Q: The target is the Arf-GAP domain of human Arf-GAP with coiled-coil, ANK repeat and PH domain-containing protein 2.

Target sequence: ESALQRVQCIPGNASCCDCGLADPRWASINLGITLCIECSGIHRSLGVHFSKVRSLTLDTWEPELLKLMCELGNDVINRVYEANVEKMGIKKPQPGQRQEKEAYIRAKYVERKFVDKYSISL

Starting minibinder: SREKRIQAQLIAENYALPVETIQVAKVNLDAEDARGEISQAEYRRIKRALDIFEKFLKRELRLARRQLAREERAERAAQ

Here is the predicted structure of the unmutated complex.
């Protein structure tokens, strides 16, 4: 069973984590997410300390990394990194909107603008 | 080697902040469960995934801190 087949079956992974494009064939191995080719290119520009991009179809996968990808998933990661996107009225970018995608991805992973903070006497 | 030390420090900082964020996400998930807003199957699945992610990030943080210490020693030795 290929890495692509195993990873894409995980909830949320059939669509790009950041823009929703179907059939993502790239991954970030330190974030545990699947990405379309354009978003994967943007992730590469962030630097390896933020995102380590790998191909699900052409790269070799260590068993431990593949297992990690199968235990996480876009929907779980987005509970963390997109926790407040709807509350903040932020529009998730669409496939093909490169400038919007680049700004969104930097805000999401570099600036971490959409994560929850402590639940302080709510 | 200064570039390598700075890179190692940035990597460590990048893993430390998300650990705290995951812990907040777990608290919020437990609250959803207590309010009956999530099925038991979904709660267990998400909780397990967050636990695994937290462990992964803590391991990466430990490794990054060890690498930072190595780069700091190498930088001192070159002076």
């Amino acid at each position: 069973e290929s890495a692509l087949q195993r990873v894409q079956c995980i909830p949320g992974n059939a669509s790009c984590c950041d823009c929703g494009l179907a059939d993502p064939r790239w991954a970030s191995i330190n974030l545990g997410i699947t990405l379309c080719i354009e978003c994967s290119g943007i992730h590469r520009s962030l630097g390896v300390h933020f995102s380590k991009v790998r191909s699900l179809t052409l790269d070799t996968w260590e068993p431990e990394l593949l297992k990690l990808m199968c235990e996480l998933g876009n929907d779980v990661i987005n509970r963390v990194y997109e926790a407040n996107v709807e509350k903040m009225g932020i529009k998730k970018p669409q496939p093909g909107q490169r400038q919007e995608k680049e700004a969104y991805i930097r805000a999401k992973y570099v600036e971490r603008k959409f994560v929850d903070k402590y639940s302080i006497s709510l | 080697s200064r570039e390598k030390r700075i890179q190692a420090q940035l990597i460590a900082e990048n893993y430390a902040l998300p650990v705290e964020t995951i812990q907040v996400a777990k608290v919020n998930l437990d609250a959803e469960d207590a309010r009956g807003e999530i099925s038991q199957a979904e709660y267990r699945r998400i909780k397990r995934a967050l636990d695994i992610f937290e462990k992964f990030l803590k391991r990466e943080l430990r490794l990054a801190r060890r690498q930072l210490a190595r780069e700091e020693r190498a930088e001192r030795a070159a002076q």

All structures and binding changes here are computed predictions, unconfirmed by measurement.

Suppose the first step puts Ile22→Met, Ile52→Val and Ala69→Pro into the binder. Is that an upgrade for binding?

A: No, it is predicted to be a wash, so the starting design remains the incumbent, the best so far. Met22 still rests on the target's Val80 and Val52 on its Glu71, suggesting that both sites tolerate a similar hydrophobic side chain. Position 69 has no lasting target contact either way.

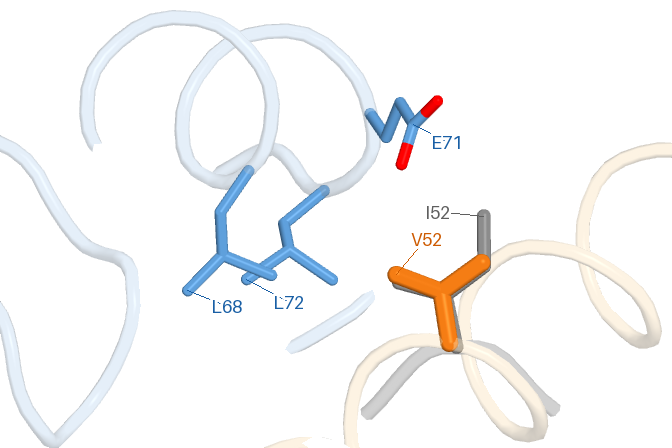
Ile52→Val, with the old side chain gray, the new one orange, and target Leu68, Glu71 and Leu72 blue. Only one of the repeated predictions is pictured each time, with dashes for its possible hydrogen bonds; some don't hold up in repeat predictions, and the text doesn't count them.

Q: If Thr21→Lys, Ile46→Glu and Ala49→Phe are the only differences from the incumbent, does binding remain the same?

A: No, predicted binding drops sharply, and the incumbent stays. The original residues meet target Arg112 and Val115, Arg79, and Val76, respectively, whereas the variant cannot be placed reliably. Phenylalanine may be too bulky, or the new charges may disturb packing, but their effects cannot be separated.

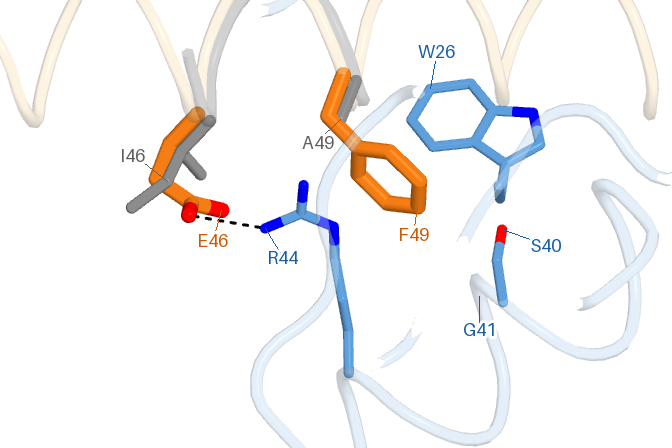
Ala49→Phe and Ile46→Glu, with the old binder overlaid on the new pose, beside target Trp26, Ser40, Gly41 and Arg44.

Q: Should I expect Ile11→Tyr and Leu17→Gln to leave binding intact, or change it?

A: Expect it to stay intact, so neither is kept. Ile11 only grazes target His49, while tyrosine lies against it and hydrogen-bonds to target Lys52. Gln17 replaces packing on target Arg112 with a hydrogen bond, but binder Thr21 loses its own bond to that arginine, perhaps offsetting the gains.

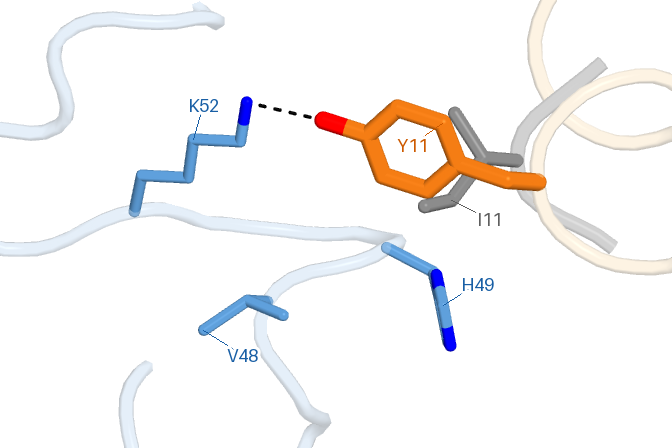
Ile11→Tyr beside target Val48, His49 and Lys52.

Q: How does the Ile46→Val variant compare with the incumbent in affinity?

A: It is predicted to outperform the incumbent and takes its place. Both side chains, on the binder's second helix, lean on target Arg79, so the local contacts don't explain the gain. On the first helix, Asn14 takes over from Thr21 in hydrogen-bonding to target Arg112; the smaller valine may let the binder settle differently.

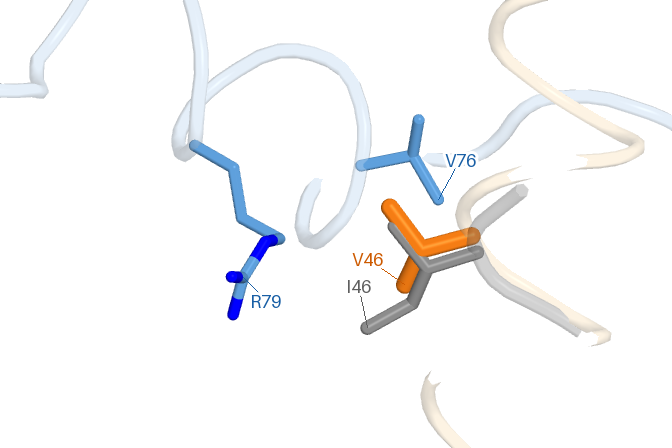
Ile46→Val beside target Val76 and Arg79.

Q: Does a variant with Ala34→Met and Arg45→Met bind more tightly than the new incumbent?

A: No, about as tightly in the prediction, and both are dropped. Ala34 touches target Leu122 and Arg45 touches target Pro11, while neither methionine finds a steady partner. New contacts elsewhere, including a hydrogen bond from binder Tyr15 to target Lys52, may compensate.

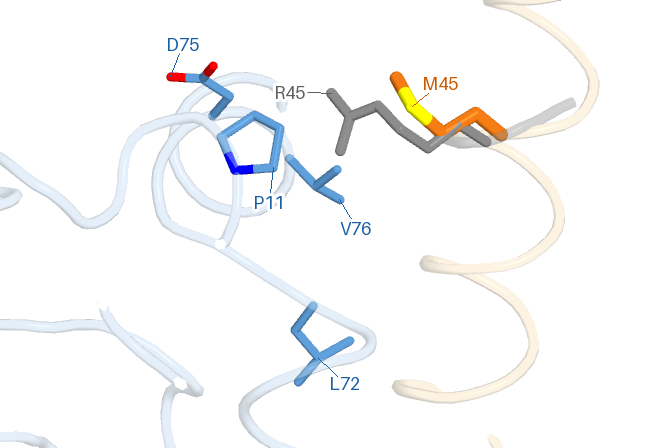
Arg45→Met with target Pro11, Leu72, Asp75 and Val76.

Q: Is Ala34→Val alone harmful or helpful to the complex?

A: Neither; it is computed to be roughly neutral, and alanine stays. Valine also gives up the contact with target Leu122, which binder Ala31 picks up. Position 34 therefore seems to contribute little.

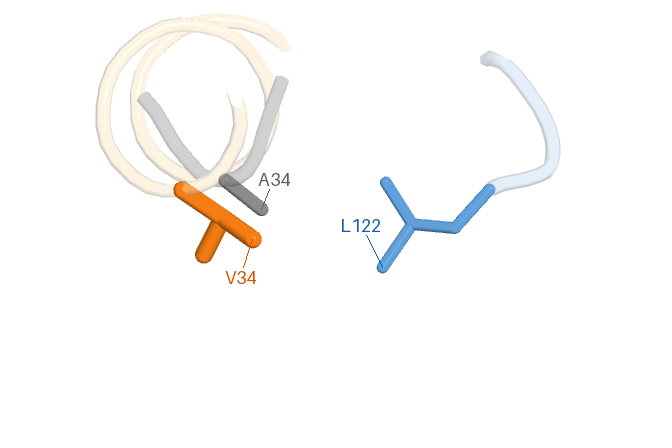
Ala34→Val with target Leu122.

Q: Suppose the next step swaps in Leu17→Gln, Val27→Tyr and Glu32→Gln. Is that an upgrade?

A: No, modelled binding is about level, so the incumbent holds. Gln17 turns a faint contact with target Arg112 into a hydrogen bond, while binder Asn14 loses its bonds there. Position 27 shifts from target Ser119 to Tyr118 and Ser121. Removing the charge at 32 reduces a salt bridge with target Arg79 to a hydrogen bond. These changes may cancel out.

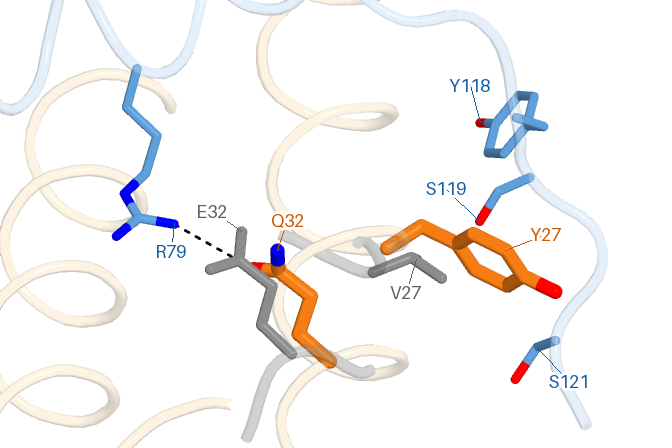
Val27→Tyr and Glu32→Gln beside target Arg79, Tyr118, Ser119 and Ser121.

Q: If only Gln7→Met and Ile22→Met differ from the incumbent, does binding remain the same?

A: Yes, it is predicted to remain about the same, and neither carries forward. Met7 just brushes target His49, where Gln7 has no stable contact. Met22 again takes isoleucine's place against target Val80, apparently doing the same hydrophobic job.

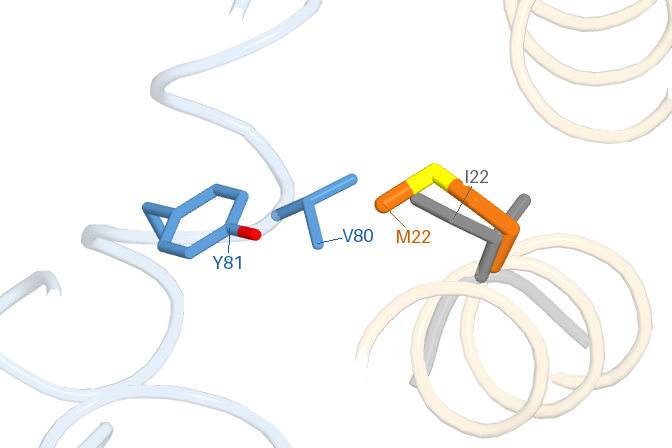
Ile22→Met beside target Val80 and Tyr81.

Q: Should I expect Asn14→Phe, Val27→Ala and Ala49→Ile to change binding?

A: The prediction leaves it intact, and the incumbent stays. Phe14 keeps asparagine's packing against target His49 and Phe50 but loses the hydrogen bonds to His49 and Arg112; its broad ring may make up for them. Ala27 scarcely reaches valine's partner, target Ser119. Ile49 meets target Leu72 and Val76 just as alanine does, so some extra bulk seems to fit there.

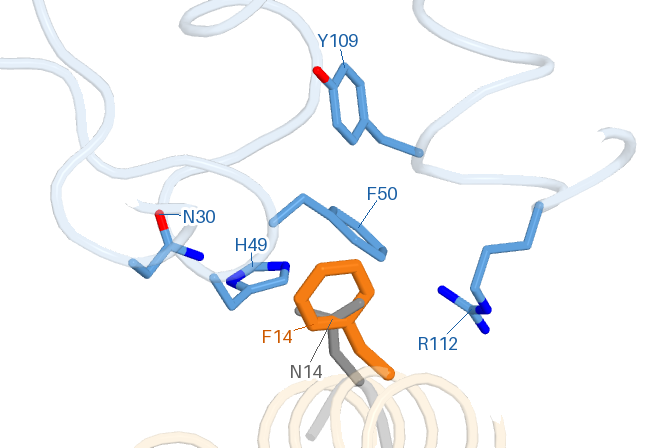
Asn14→Phe with target Asn30, His49, Phe50, Tyr109 and Arg112.

Q: How does a variant with Leu17→Gln and Phe53→His compare in affinity?

A: It comes out ahead in predicted affinity and becomes the incumbent. His53 retains phenylalanine's packing against target Leu31 and Leu72, loses Ile77, and uses its polar ring to hydrogen-bond to the backbone of target Asn30. Gln17 again bonds to target Arg112, and binder Glu60 gains a salt bridge with target Lys52. These polar contacts may help, but neither substitution can be credited alone.

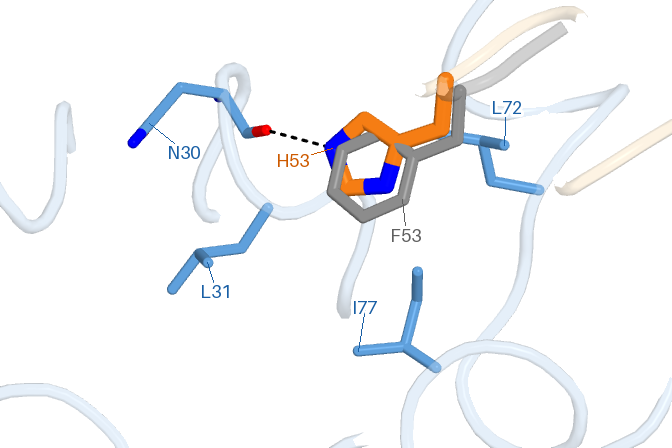
Phe53→His beside target Asn30, Leu31, Leu72 and Ile77.

Q: With Gln7→Met, Gln17→Leu and Pro18→Leu added, does that design bind more tightly?

A: Yes, more tightly by prediction, and all three join the incumbent. Met7 only skims target Val48 and His49, where glutamine rests on Val48. Leu17 keeps the packing on target Arg112 without the hydrogen bond. Leu18 extends proline's light contacts with target Tyr81 and Arg112 to Asn30 and Leu31. Elsewhere, binder Arg45 gains a salt bridge with target Asp75 as binder Glu60 loses its own. Replacing proline might steady the first helix, but the contacts give no clear explanation.

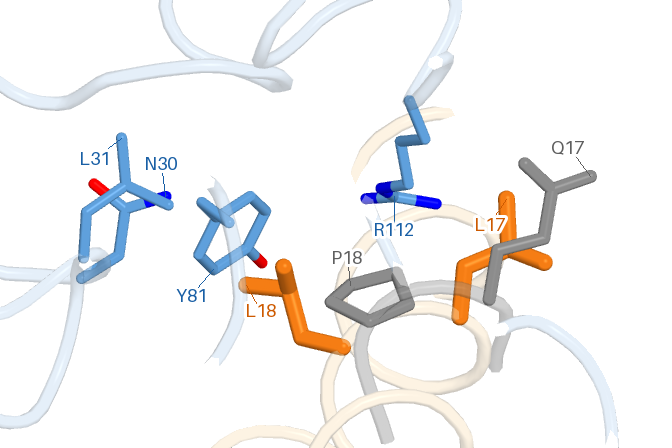
Pro18→Leu and Gln17→Leu with target Asn30, Leu31, Tyr81 and Arg112.

Q: Is the reversal His53→Phe harmful or helpful?

A: Neither, according to the prediction, so histidine stays. Both rings sit against target Leu31 and Leu72, and phenylalanine also regains Ile77. Either ring seems adequate in this background, a further reason not to assign the earlier gain to histidine alone.

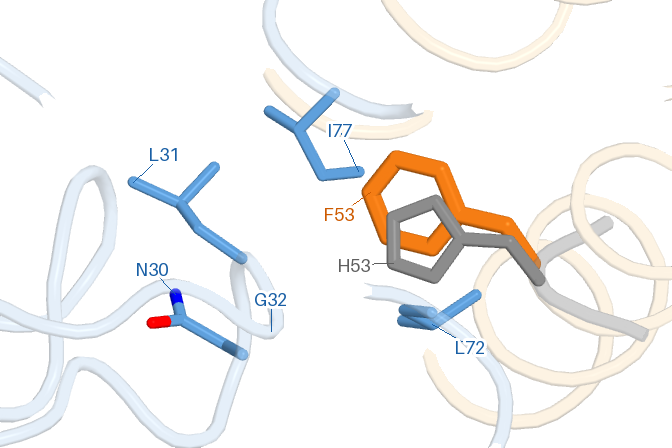
His53→Phe beside target Asn30, Leu31, Gly32, Leu72 and Ile77.

Q: Suppose Asn28→Leu, Arg35→Trp and Arg45→Leu go in. Is that an upgrade?

A: No, it is a large predicted downgrade, and none is kept. In the incumbent, Asn28 hydrogen-bonds to target Asp116 and the Ile120 backbone, Arg35 lies against target Leu122, and Arg45 pairs with target Asp75. The variant has no trustworthy bound arrangement. Since position 45 tolerates methionine in an earlier step, the lost Asn28 bonds or tryptophan's bulk seem likelier causes, though neither is isolated.

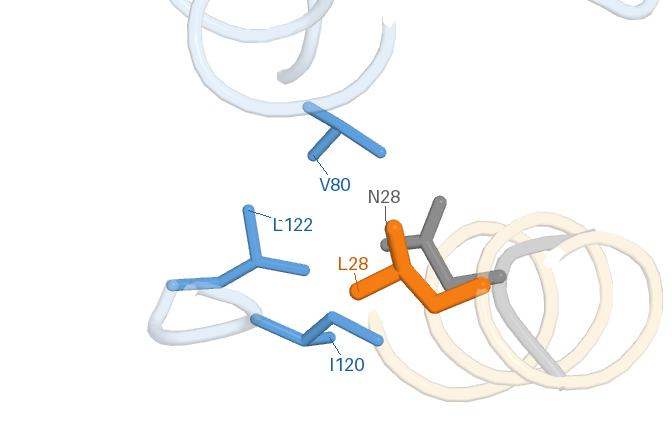
Asn28→Leu, with the old binder overlaid on the new pose, beside target Val80, Ile120 and Leu122.

Q: If His53→Phe and Gln67→Arg are the only differences, does binding remain the same?

A: Yes, computed binding is about the same, and the incumbent stands. Phe53 again adds target Ile77 to the contacts with Leu31 and Leu72. Neither glutamine nor arginine at binder position 67 engages the target steadily.

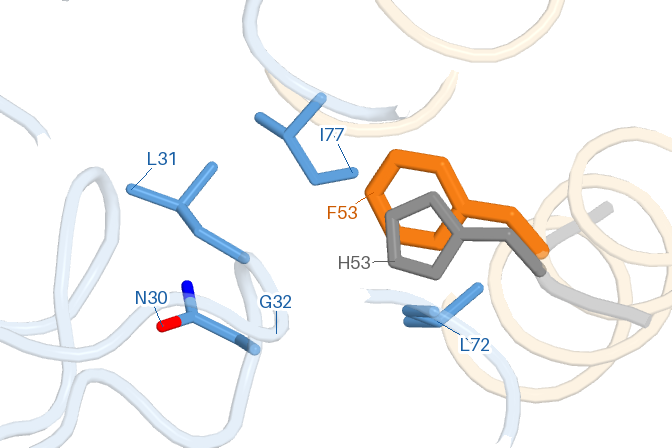
His53→Phe with target Asn30, Leu31, Gly32, Leu72 and Ile77.

Q: Should I expect Thr21→Val to leave binding intact, or change it?

A: Expect it to be left intact, so threonine stays. The two similarly shaped side chains both rest on target Val115. Threonine makes no hydrogen bond to the target in this incumbent, which may be why its hydroxyl is dispensable.

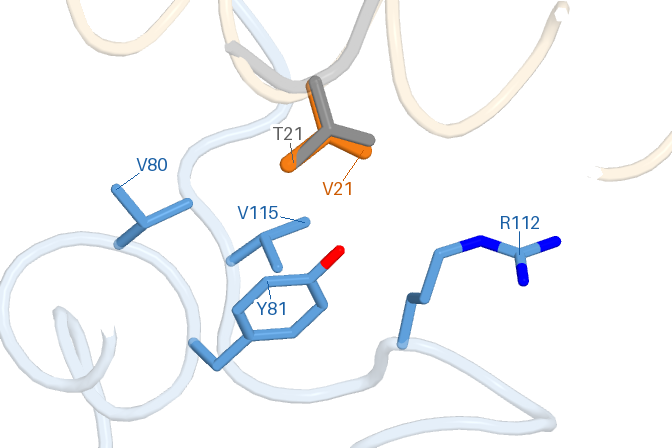
Thr21→Val with target Val80, Tyr81, Arg112 and Val115.

Q: Which design is best overall?

A: The incumbent carrying Gln7→Met, Pro18→Leu, Ile46→Val and Phe53→His, with position 17 back at leucine. It is predicted to bind far better than the start, with a confidently modelled interface.

Final sequence: SREKRIMAQLIAENYALLVETIQVAKVNLDAEDARGEISQAEYRRVKRALDIHEKFLKRELRLARRQLAREERAERAAQ

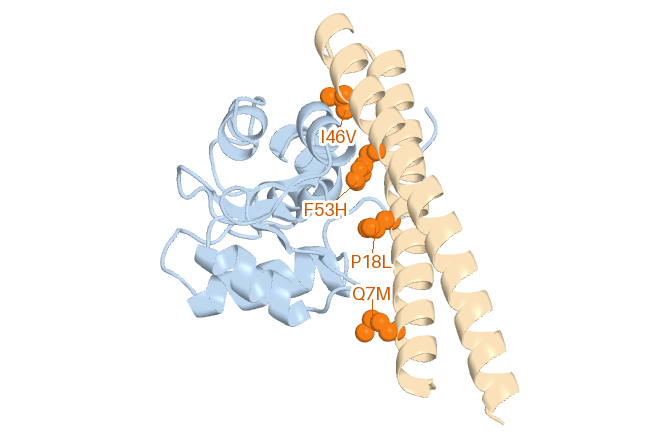
The final complex, with the target pale blue, the binder pale orange, and side chains that differ from the start as orange spheres.

Q: What does this target want from a binder?

A: The predictions favor hydrophobic packing bordered by polar contacts. Nonpolar binder residues at 22 and 25 cover target Val80, and those at 46, 49 and 50 cover target Val76, with valine preferred over isoleucine at 46. A histidine or phenylalanine ring at 53 meets target Leu31 and Leu72, while binder Phe56 meets target Leu65 and Leu68.

Along the binder's first helix, Asn14 lies against target His49 and Phe50, where phenylalanine also appears tolerated. Leu17 meets target Arg112, Val24 lines target Asp116 to Tyr118, and Asn28 hydrogen-bonds to target Asp116 and Ile120. Leucine at 18 is favored only as part of a group. Binder Glu32, Arg45 and Arg48 complement target Arg79, Asp75 and Glu71, although the charges at 32 and 45 seem negotiable.

The predictions give little reason to enlarge position 34, and added contacts alone do not guarantee a gain. They most strongly disfavor combining new charges and bulk at 21, 46 and 49, or making 28, 35 and 45 hydrophobic together.